Substitutions in a minibinder against CheW

The target was the chemotaxis protein CheW from Bacillaceae.

Target sequence: MKRTFIIFKARGAEYGIDLQKVVSIERNSKVTTLPQVPDYMVGIVSIRGKVIPVIDSNFLLFQKYLQGEEEPRYILLEVQGSTIALMVESTNEILEIEDSLIKPVEMMNANYWIEGVALKGDRIISIIDSGEMISTIRDIKHIQKELLFSEEIQSVI

Starting binder sequence: SLDKLYKEQQFGILIAVLKLILENPIDPSEKLKKDIKKMVIELSDEHFELFKKFAKSVKDEKGKKLMKEFIKAREDYLKQ

Predicted structure:
């Protein structure tokens, strides 16, 4: 059985997120920065009337902020009935990969988000379990609810 | 710590890549070999010892040659 992934880059490596978890991919979104947010959070965007928290993928993966990217992409993910935007360096590729060609990554830590690796020619594609990755960020629904009551968010709505 | 988690992630990815190459005996391109060498060079000393144990378990002669090549790349880098 084949799975379809959106491919993004982070610190020179390639990662895949299952396309079934993706609501949309946005560019040129105006991110509103907010004070007193968790360090993994960039701010918010308003997309089709919805306020969506923006998360820095580089910070989640490496504890380092995304730098030098002029036109980042935003991968909107469905998590626990809420939508979040994952800010990534770049993404314009969709790959189909046979499930049998994804080699599981064997780790002892339950908080590890890389479910497997595939090779596409000479490319190493690390498959992220997006549900696991986002579940380790504090309660997303709680964060989104708090953002709706923020003075800065009210001015954007 | 996220730095420790990142290093565990990179080691896990490296081993998974090597298993893919060895289980499906496709000659890796020079580009892929360069990327693997970079990963091996950047391993912690602890992970490099684990990598060497994995390399010793490789029975295939083509695979053994690859493992020696990756080990040599790190040894050459550390001499500089």
């Amino acid at each position: 059985m084949k799975r379809t992934f959106i491919i993004f880059k982070a610190r020179g490596a390639e990662y895949g997120i299952d396309l079934q978890k993706v609501v949309s991919i946005e560019r040129n979104s105006k991110v509103t920065t907010l004070p007193q947010v968790p360090d993994y959070m960039v701010g918010i965007v308003s997309i089709r009337g919805k306020v969506i928290p923006v998360i820095d993928s580089n910070f989640l993966l490496f504890q380092k902020y995304l730098q030098g990217e002029e036109e980042p992409r935003y991968i909107l993910l469905e998590v626990q009935g809420s939508t979040i935007a994952l800010m990534v360096e770049s993404t314009n590729e969709i790959l189909e990969i046979e499930d049998s060609l994804i080699k599981p990554v064997e780790m002892m830590n339950a908080n590890y988000w890389i479910e497997g690796v595939a090779l596409k020619g000479d490319r190493i594609i690390s498959i992220i379990d997006s549900g696991e990755m986002i579940s380790t960020i504090r309660d997303i629904k709680h964060i989104q609810k708090e953002l709706l009551f923020s003075e800065e968010i009210q001015s954007v709505i | 710590s996220l730095d420790k988690l990142y290093k565990e992630q990179q080691f896990g990815i490296l081993i998974a890549v090597l298993k893919l190459i060895l289980e499906n005996p496709i000659d890796p391109s020079e580009k892929l070999k360069k990327d693997i060498k970079k990963m091996v060079i950047e391993l912690s000393d602890e992970h490099f010892e684990l990598f060497k144990k994995f390399a010793k378990s490789v029975k295939d002669e083509k695979g053994k040659k690859l493992m020696k090549e990756f080990i040599k790349a790190r040894e050459d880098y550390l001499k500089q």

All structures and changes in binding described here were predicted by computation, not measured.

1. L20D, in the binder's first helix, lowered predicted affinity relative to the starting design, which remained the parent sequence. Leu20 had rested against the target's Lys103, Val117, Ala118 and Leu119, whereas aspartate reached only Lys103 and Leu119. A short, charged side chain probably suited this largely hydrophobic patch poorly, even with a lysine nearby.

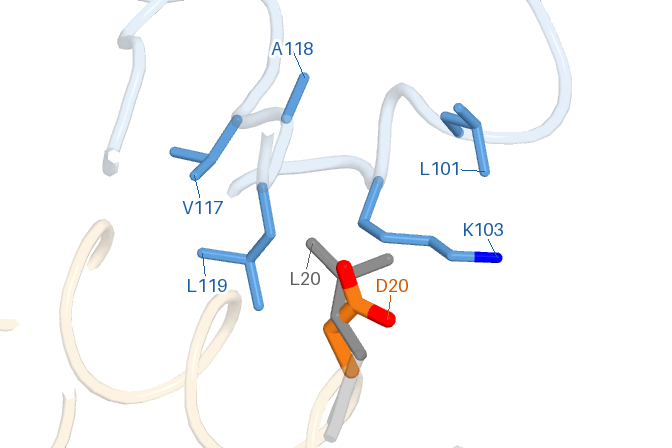
L20D, with the old side chain in gray, the new one in orange, and target residues including Lys103, Val117 and Leu119 in blue. Here and below, any dashes link polar atoms that lie close in one sampled model; some don't hold up in repeat predictions, and the text doesn't count them.

2. E23A was predicted to be neutral and was not kept. It removed the salt bridge from the first helix to target Lys103, while binder Leu5 gained contact with target Trp113. Exposed ion pairs often contribute little because water competes for both charges, which may apply here.

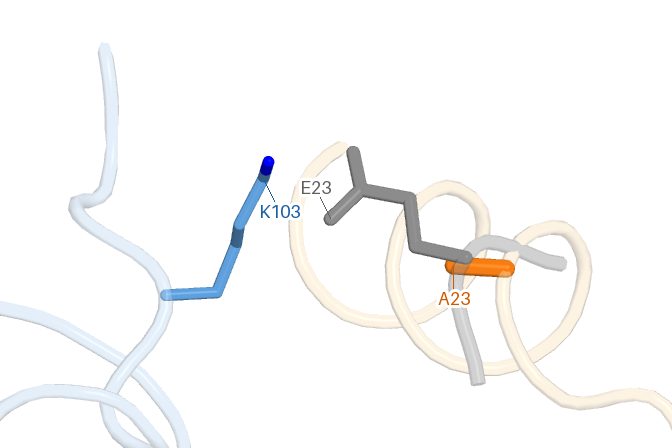
E23A beside target Lys103.

3. With L32Q, in the second helix, the variant ranked about level with the parent sequence, so leucine stayed. Glutamine gave up the target's Leu119 and Ile124, remained against Asp122 and hydrogen-bonded to the Gly121 backbone. Binder Lys38 also bonded to the backbone of target Arg11, so polar gains may have offset the hydrophobic loss.

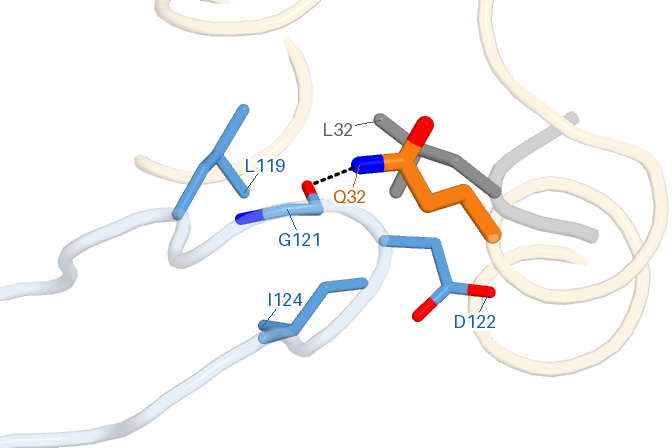
L32Q among target Leu119, Gly121, Asp122 and Ile124.

4. S29A left predicted affinity essentially unchanged and was set aside. Both serine and alanine at this binder loop position only grazed target Asp122, suggesting that the hydroxyl added little to the interface.

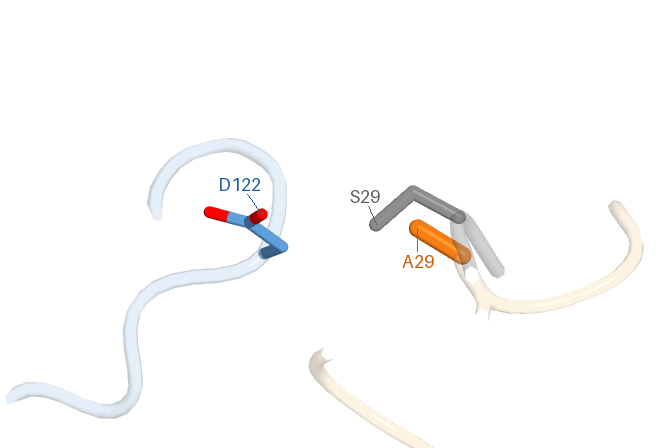
S29A near target Asp122.

5. Y6A was predicted to be beneficial, and this variant became the parent sequence. Tyr6, in the first helix, had leaned on target Phe62, while alanine had no steady partner. Further along, binder Leu20 gained the target's Leu101 and Ile102, and binder Asn24 bonded to the backbone of target Ser100. Some contacts disappeared, including the salt bridge from binder Lys19 to target Glu106. Removing the bulky ring may have let the helix settle more favorably overall.

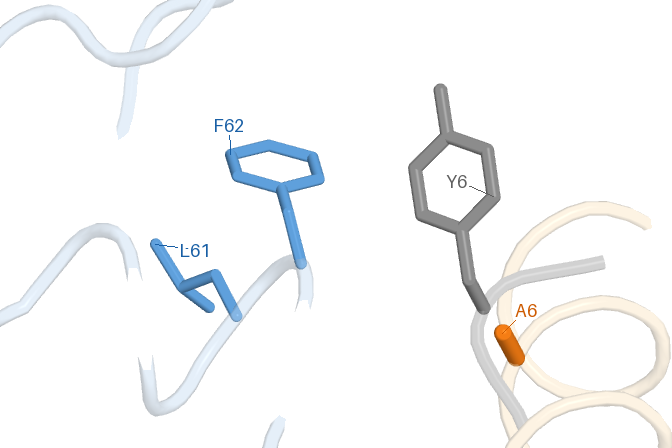
Y6A beside target Leu61 and Phe62.

6. M39A weakened the modelled interaction and was dropped. Met39, in the second helix, had only brushed target Ile124, and alanine made no lasting contact. So small a loss hardly explains the result; methionine may instead have supported the packing of the binder's own helices.

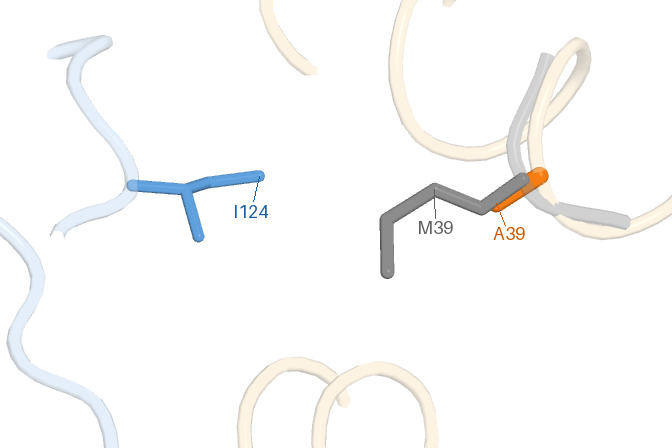
M39A near target Ile124.

7. Q9N and M39F together ranked lower, and neither was kept. The shorter amide at binder position 9 touched target Met108 instead of Met107, and phenylalanine lost methionine's light contact with target Ile124. The binder's N-terminal end found different partners, and its Ile13 lost target Ile114. Either substitution could have caused the decline.

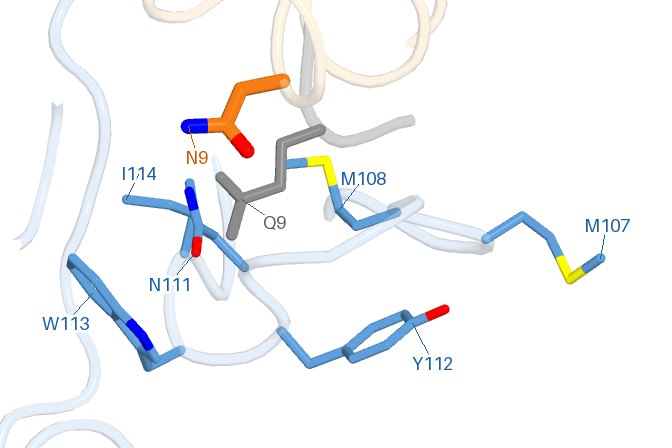
Q9N with target residues including Met107, Met108 and Trp113.

8. The pair L2I and E23Q was predicted to be neutral, leaving the parent sequence unchanged. Binder residue 2 moved from target Gln63 to Tyr40, and Gln23 retained only a glancing contact with target Lys103 in place of the salt bridge. Binder Gln9 gained a hydrogen bond to the backbone of target Trp113. As with E23A, the charge at position 23 appeared dispensable.

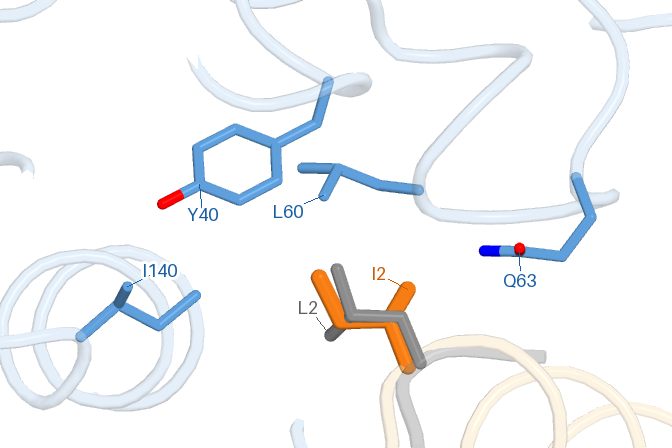
L2I near target Tyr40, Leu60 and Gln63, with the old binder laid onto the new pose.

9. I13E with A16I made predicted affinity far lower, and both were discarded. In the middle of the first helix, Ile13 had covered the target's Ile114 and Val117, while Ala16 sat against its Lys103 and Val117. The variant could not be placed reliably on the target. Burying a carboxylate, crowding alanine's small space, or both could have been responsible.

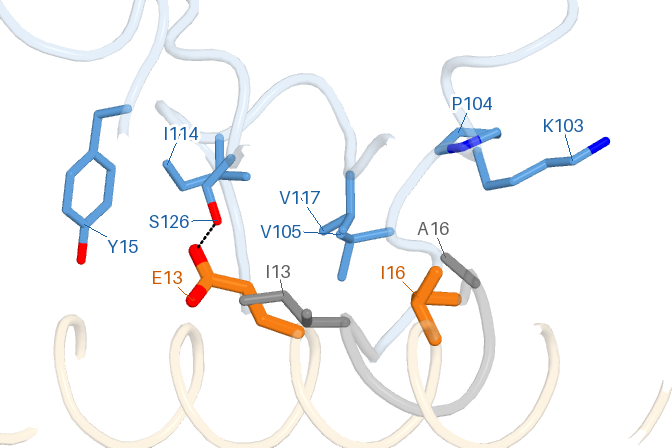
I13E and A16I with target residues including Lys103, Ile114 and Val117.

10. L5P made no appreciable difference to the modelled interaction and was not adopted. Leucine had touched target Ala110, and proline had no stable contact, although binder Gln9 gained a bond to the backbone of target Trp113. Proline usually disrupts helices, but was perhaps tolerated this close to the start of one.

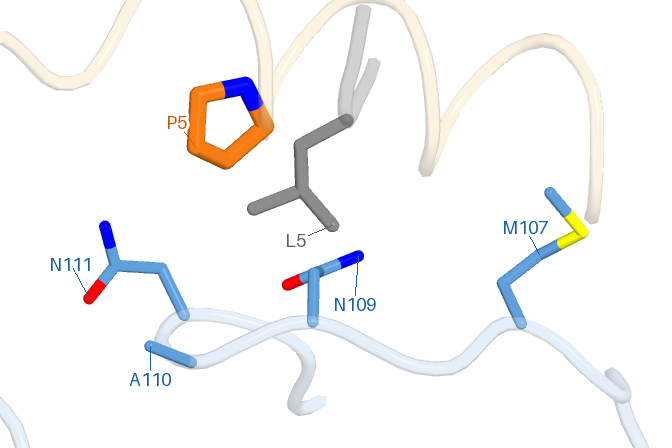
L5P near target Met107, Asn109, Ala110 and Asn111.

11. K19L raised predicted affinity and was carried into the parent sequence. Both side chains lay against target Lys103. Leucine plausibly kept contact with that lysine's hydrocarbon stem while removing repulsion between positive charges. Contacts also shifted at the start of the helix, where binder Leu2, Asp3 and Leu5 gained the target's Tyr40, Gln63 and Trp113, respectively, so the benefit may not have been purely local.

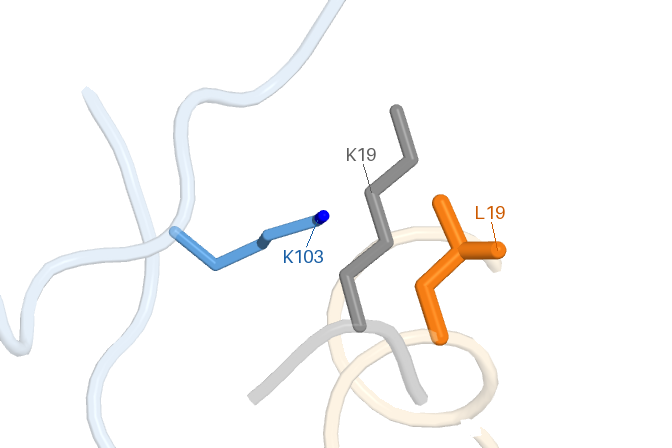
K19L beside target Lys103.

12. I13M was predicted to be deleterious, so isoleucine stayed. Ile13 had fitted against the target's Ile114, Val117 and Ser126, but methionine held only Val117. The contacts just gained by binder Leu2, Asp3 and Leu5 also vanished. Since both side chains are hydrophobic, the site appeared to favor isoleucine's compact, branched shape.

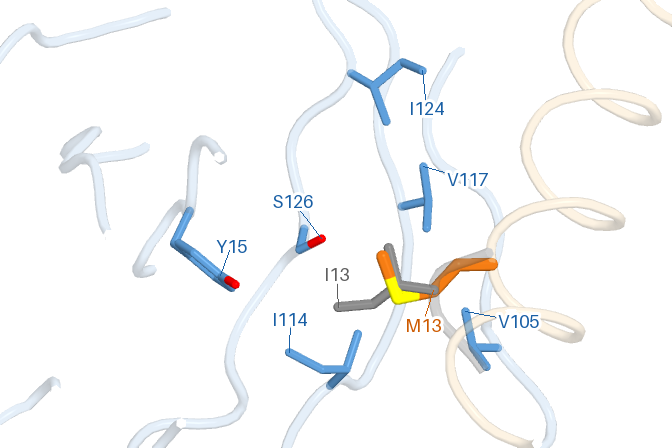
I13M with target residues including Ile114, Val117 and Ser126.

13. After E8F, the modelled interaction got much weaker, and the variant was dropped. Glu8 had lain against target Met107, whereas phenylalanine only skimmed Met107 and Met108. Binder Leu2, Asp3 and Leu5 again lost the target's Tyr40, Gln63 and Trp113. Aromatic rings often pair well with methionine, but this one may have been too bulky to fit without displacing the start of the helix.

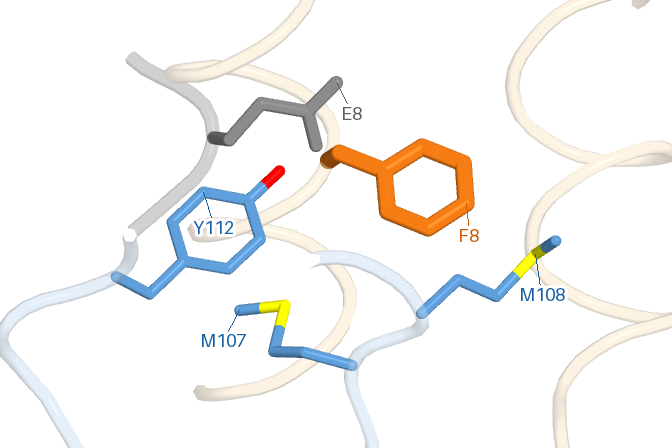
E8F beside target Met107, Met108 and Tyr112.

14. I21K ranked far lower than the parent sequence and was not kept. Either side chain made only marginal contact with target Leu119. Elsewhere, binder Gln10 lost its hydrogen bond to target Tyr15, and binder Lys31 left target Asp122. The local contacts do not explain so large a drop; a charge may have disturbed the binder's hydrophobic core.

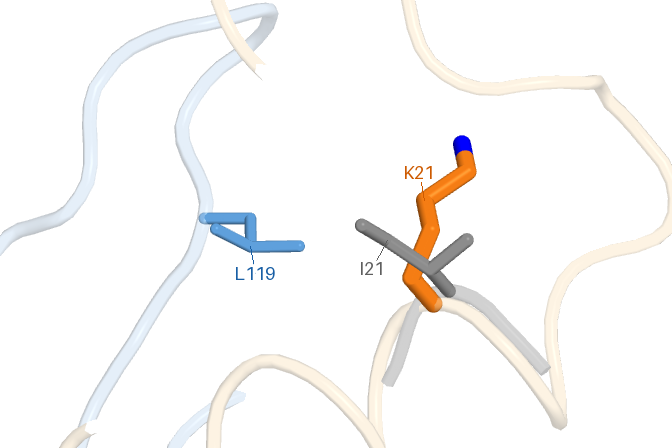
I21K near target Leu119.

15. D3E combined with L5I strengthened the modelled interaction, and both entered the parent sequence. Glu3 kept aspartate's contact with target Gln63. Leu5 had nestled against the target's Asn111, Tyr112 and Trp113, while isoleucine only lightly touched Asn111, Trp113 and Thr136. These contacts do not account for the gain, and neither substitution can be credited alone.

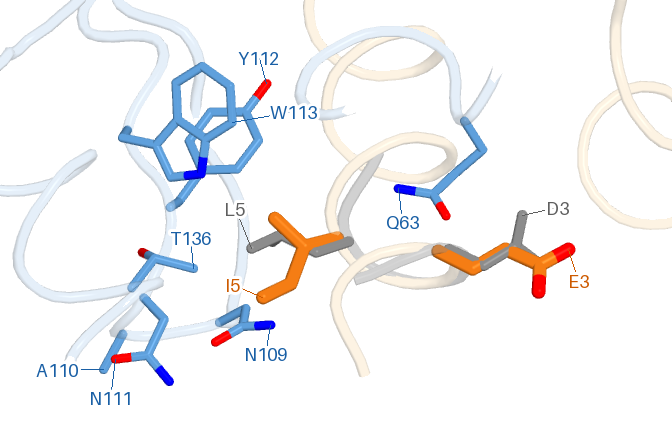
D3E and L5I with target residues including Gln63, Asn111, Trp113 and Thr136.

16. M39E was predicted to be strongly deleterious and was rejected. The faint contact with target Ile124 disappeared and the binder shifted. Its Leu20 gained neighbors, but its Leu2, Glu3 and Gln9 lost their links to the target's Tyr40, Gln63 and Trp113 backbone, respectively. Together with the alanine and phenylalanine variants, this suggested that methionine helped hold the binder in shape.

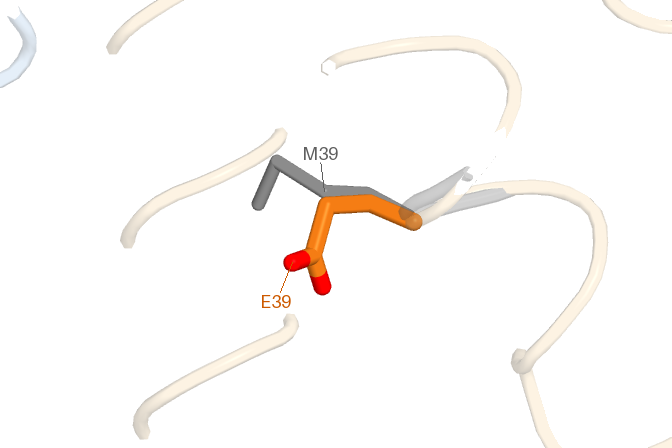
M39E, with the old binder laid onto the new pose and no target residue close enough to draw.

17. I13E and A16I, repeated on the updated parent sequence, again gave far lower predicted affinity and were not retained. Ile13 had contacted the target's Ile114, Val117 and Ser126, with Ala16 also against Val117. No dependable binding arrangement emerged, suggesting that the intervening gains could not compensate for disrupting this central patch.

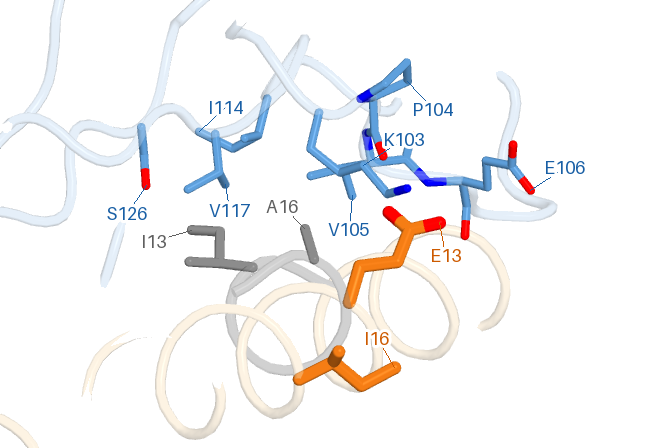
I13E and A16I laid onto the earlier design's pose, near target Lys103, Ile114, Val117 and Ser126.

The best design was variant 15, which carried D3E, L5I, Y6A and K19L. It ranked far higher than the starting design, and its interface was predicted with confidence.

Final binder sequence: SLEKIAKEQQFGILIAVLLLILENPIDPSEKLKKDIKKMVIELSDEHFELFKKFAKSVKDEKGKKLMKEFIKAREDYLKQ

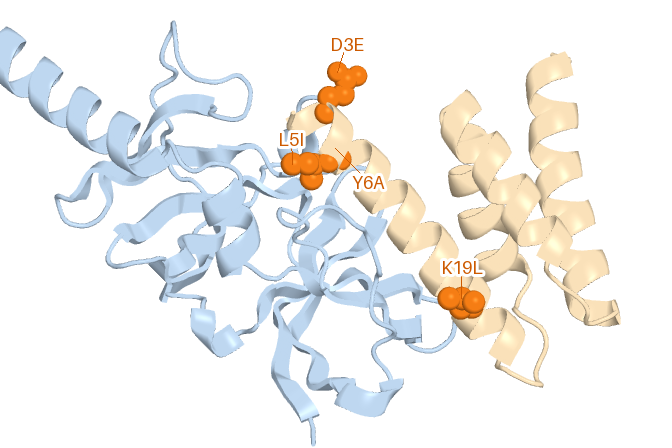
The final complex, with the target in pale blue, the binder in pale orange and side chains that differ from the start as orange spheres.

Against CheW, the predictions favored a helix with a closely fitted hydrophobic face: Ile13, Ala16, Val17 and Leu20 over the target's Ile114, Val117, Leu119 and Ile124. Beside target Lys103, leucine was preferred to lysine at binder position 19, and near target Phe62, alanine was preferred to tyrosine at position 6. Glu3 and Ile5 were favored as a pair. Polar contacts completed the final interface, with binder Gln9 bonding to the backbone of target Trp113 and Ile114, binder Gln10 to target Tyr15 and the Leu61 backbone, and binder Glu42 pairing with target Arg11, although none of these binder residues was changed alone.

The predictions disfavored aspartate at binder position 20, methionine at 13, phenylalanine at 8, and glutamate at 13 combined with isoleucine at 16. They also favored keeping Ile21 and Met39, where introducing a charge was very costly despite minimal contact with the target. The salt bridge at position 23 and the hydroxyl at 29 appeared optional, and position 32 tolerated glutamine.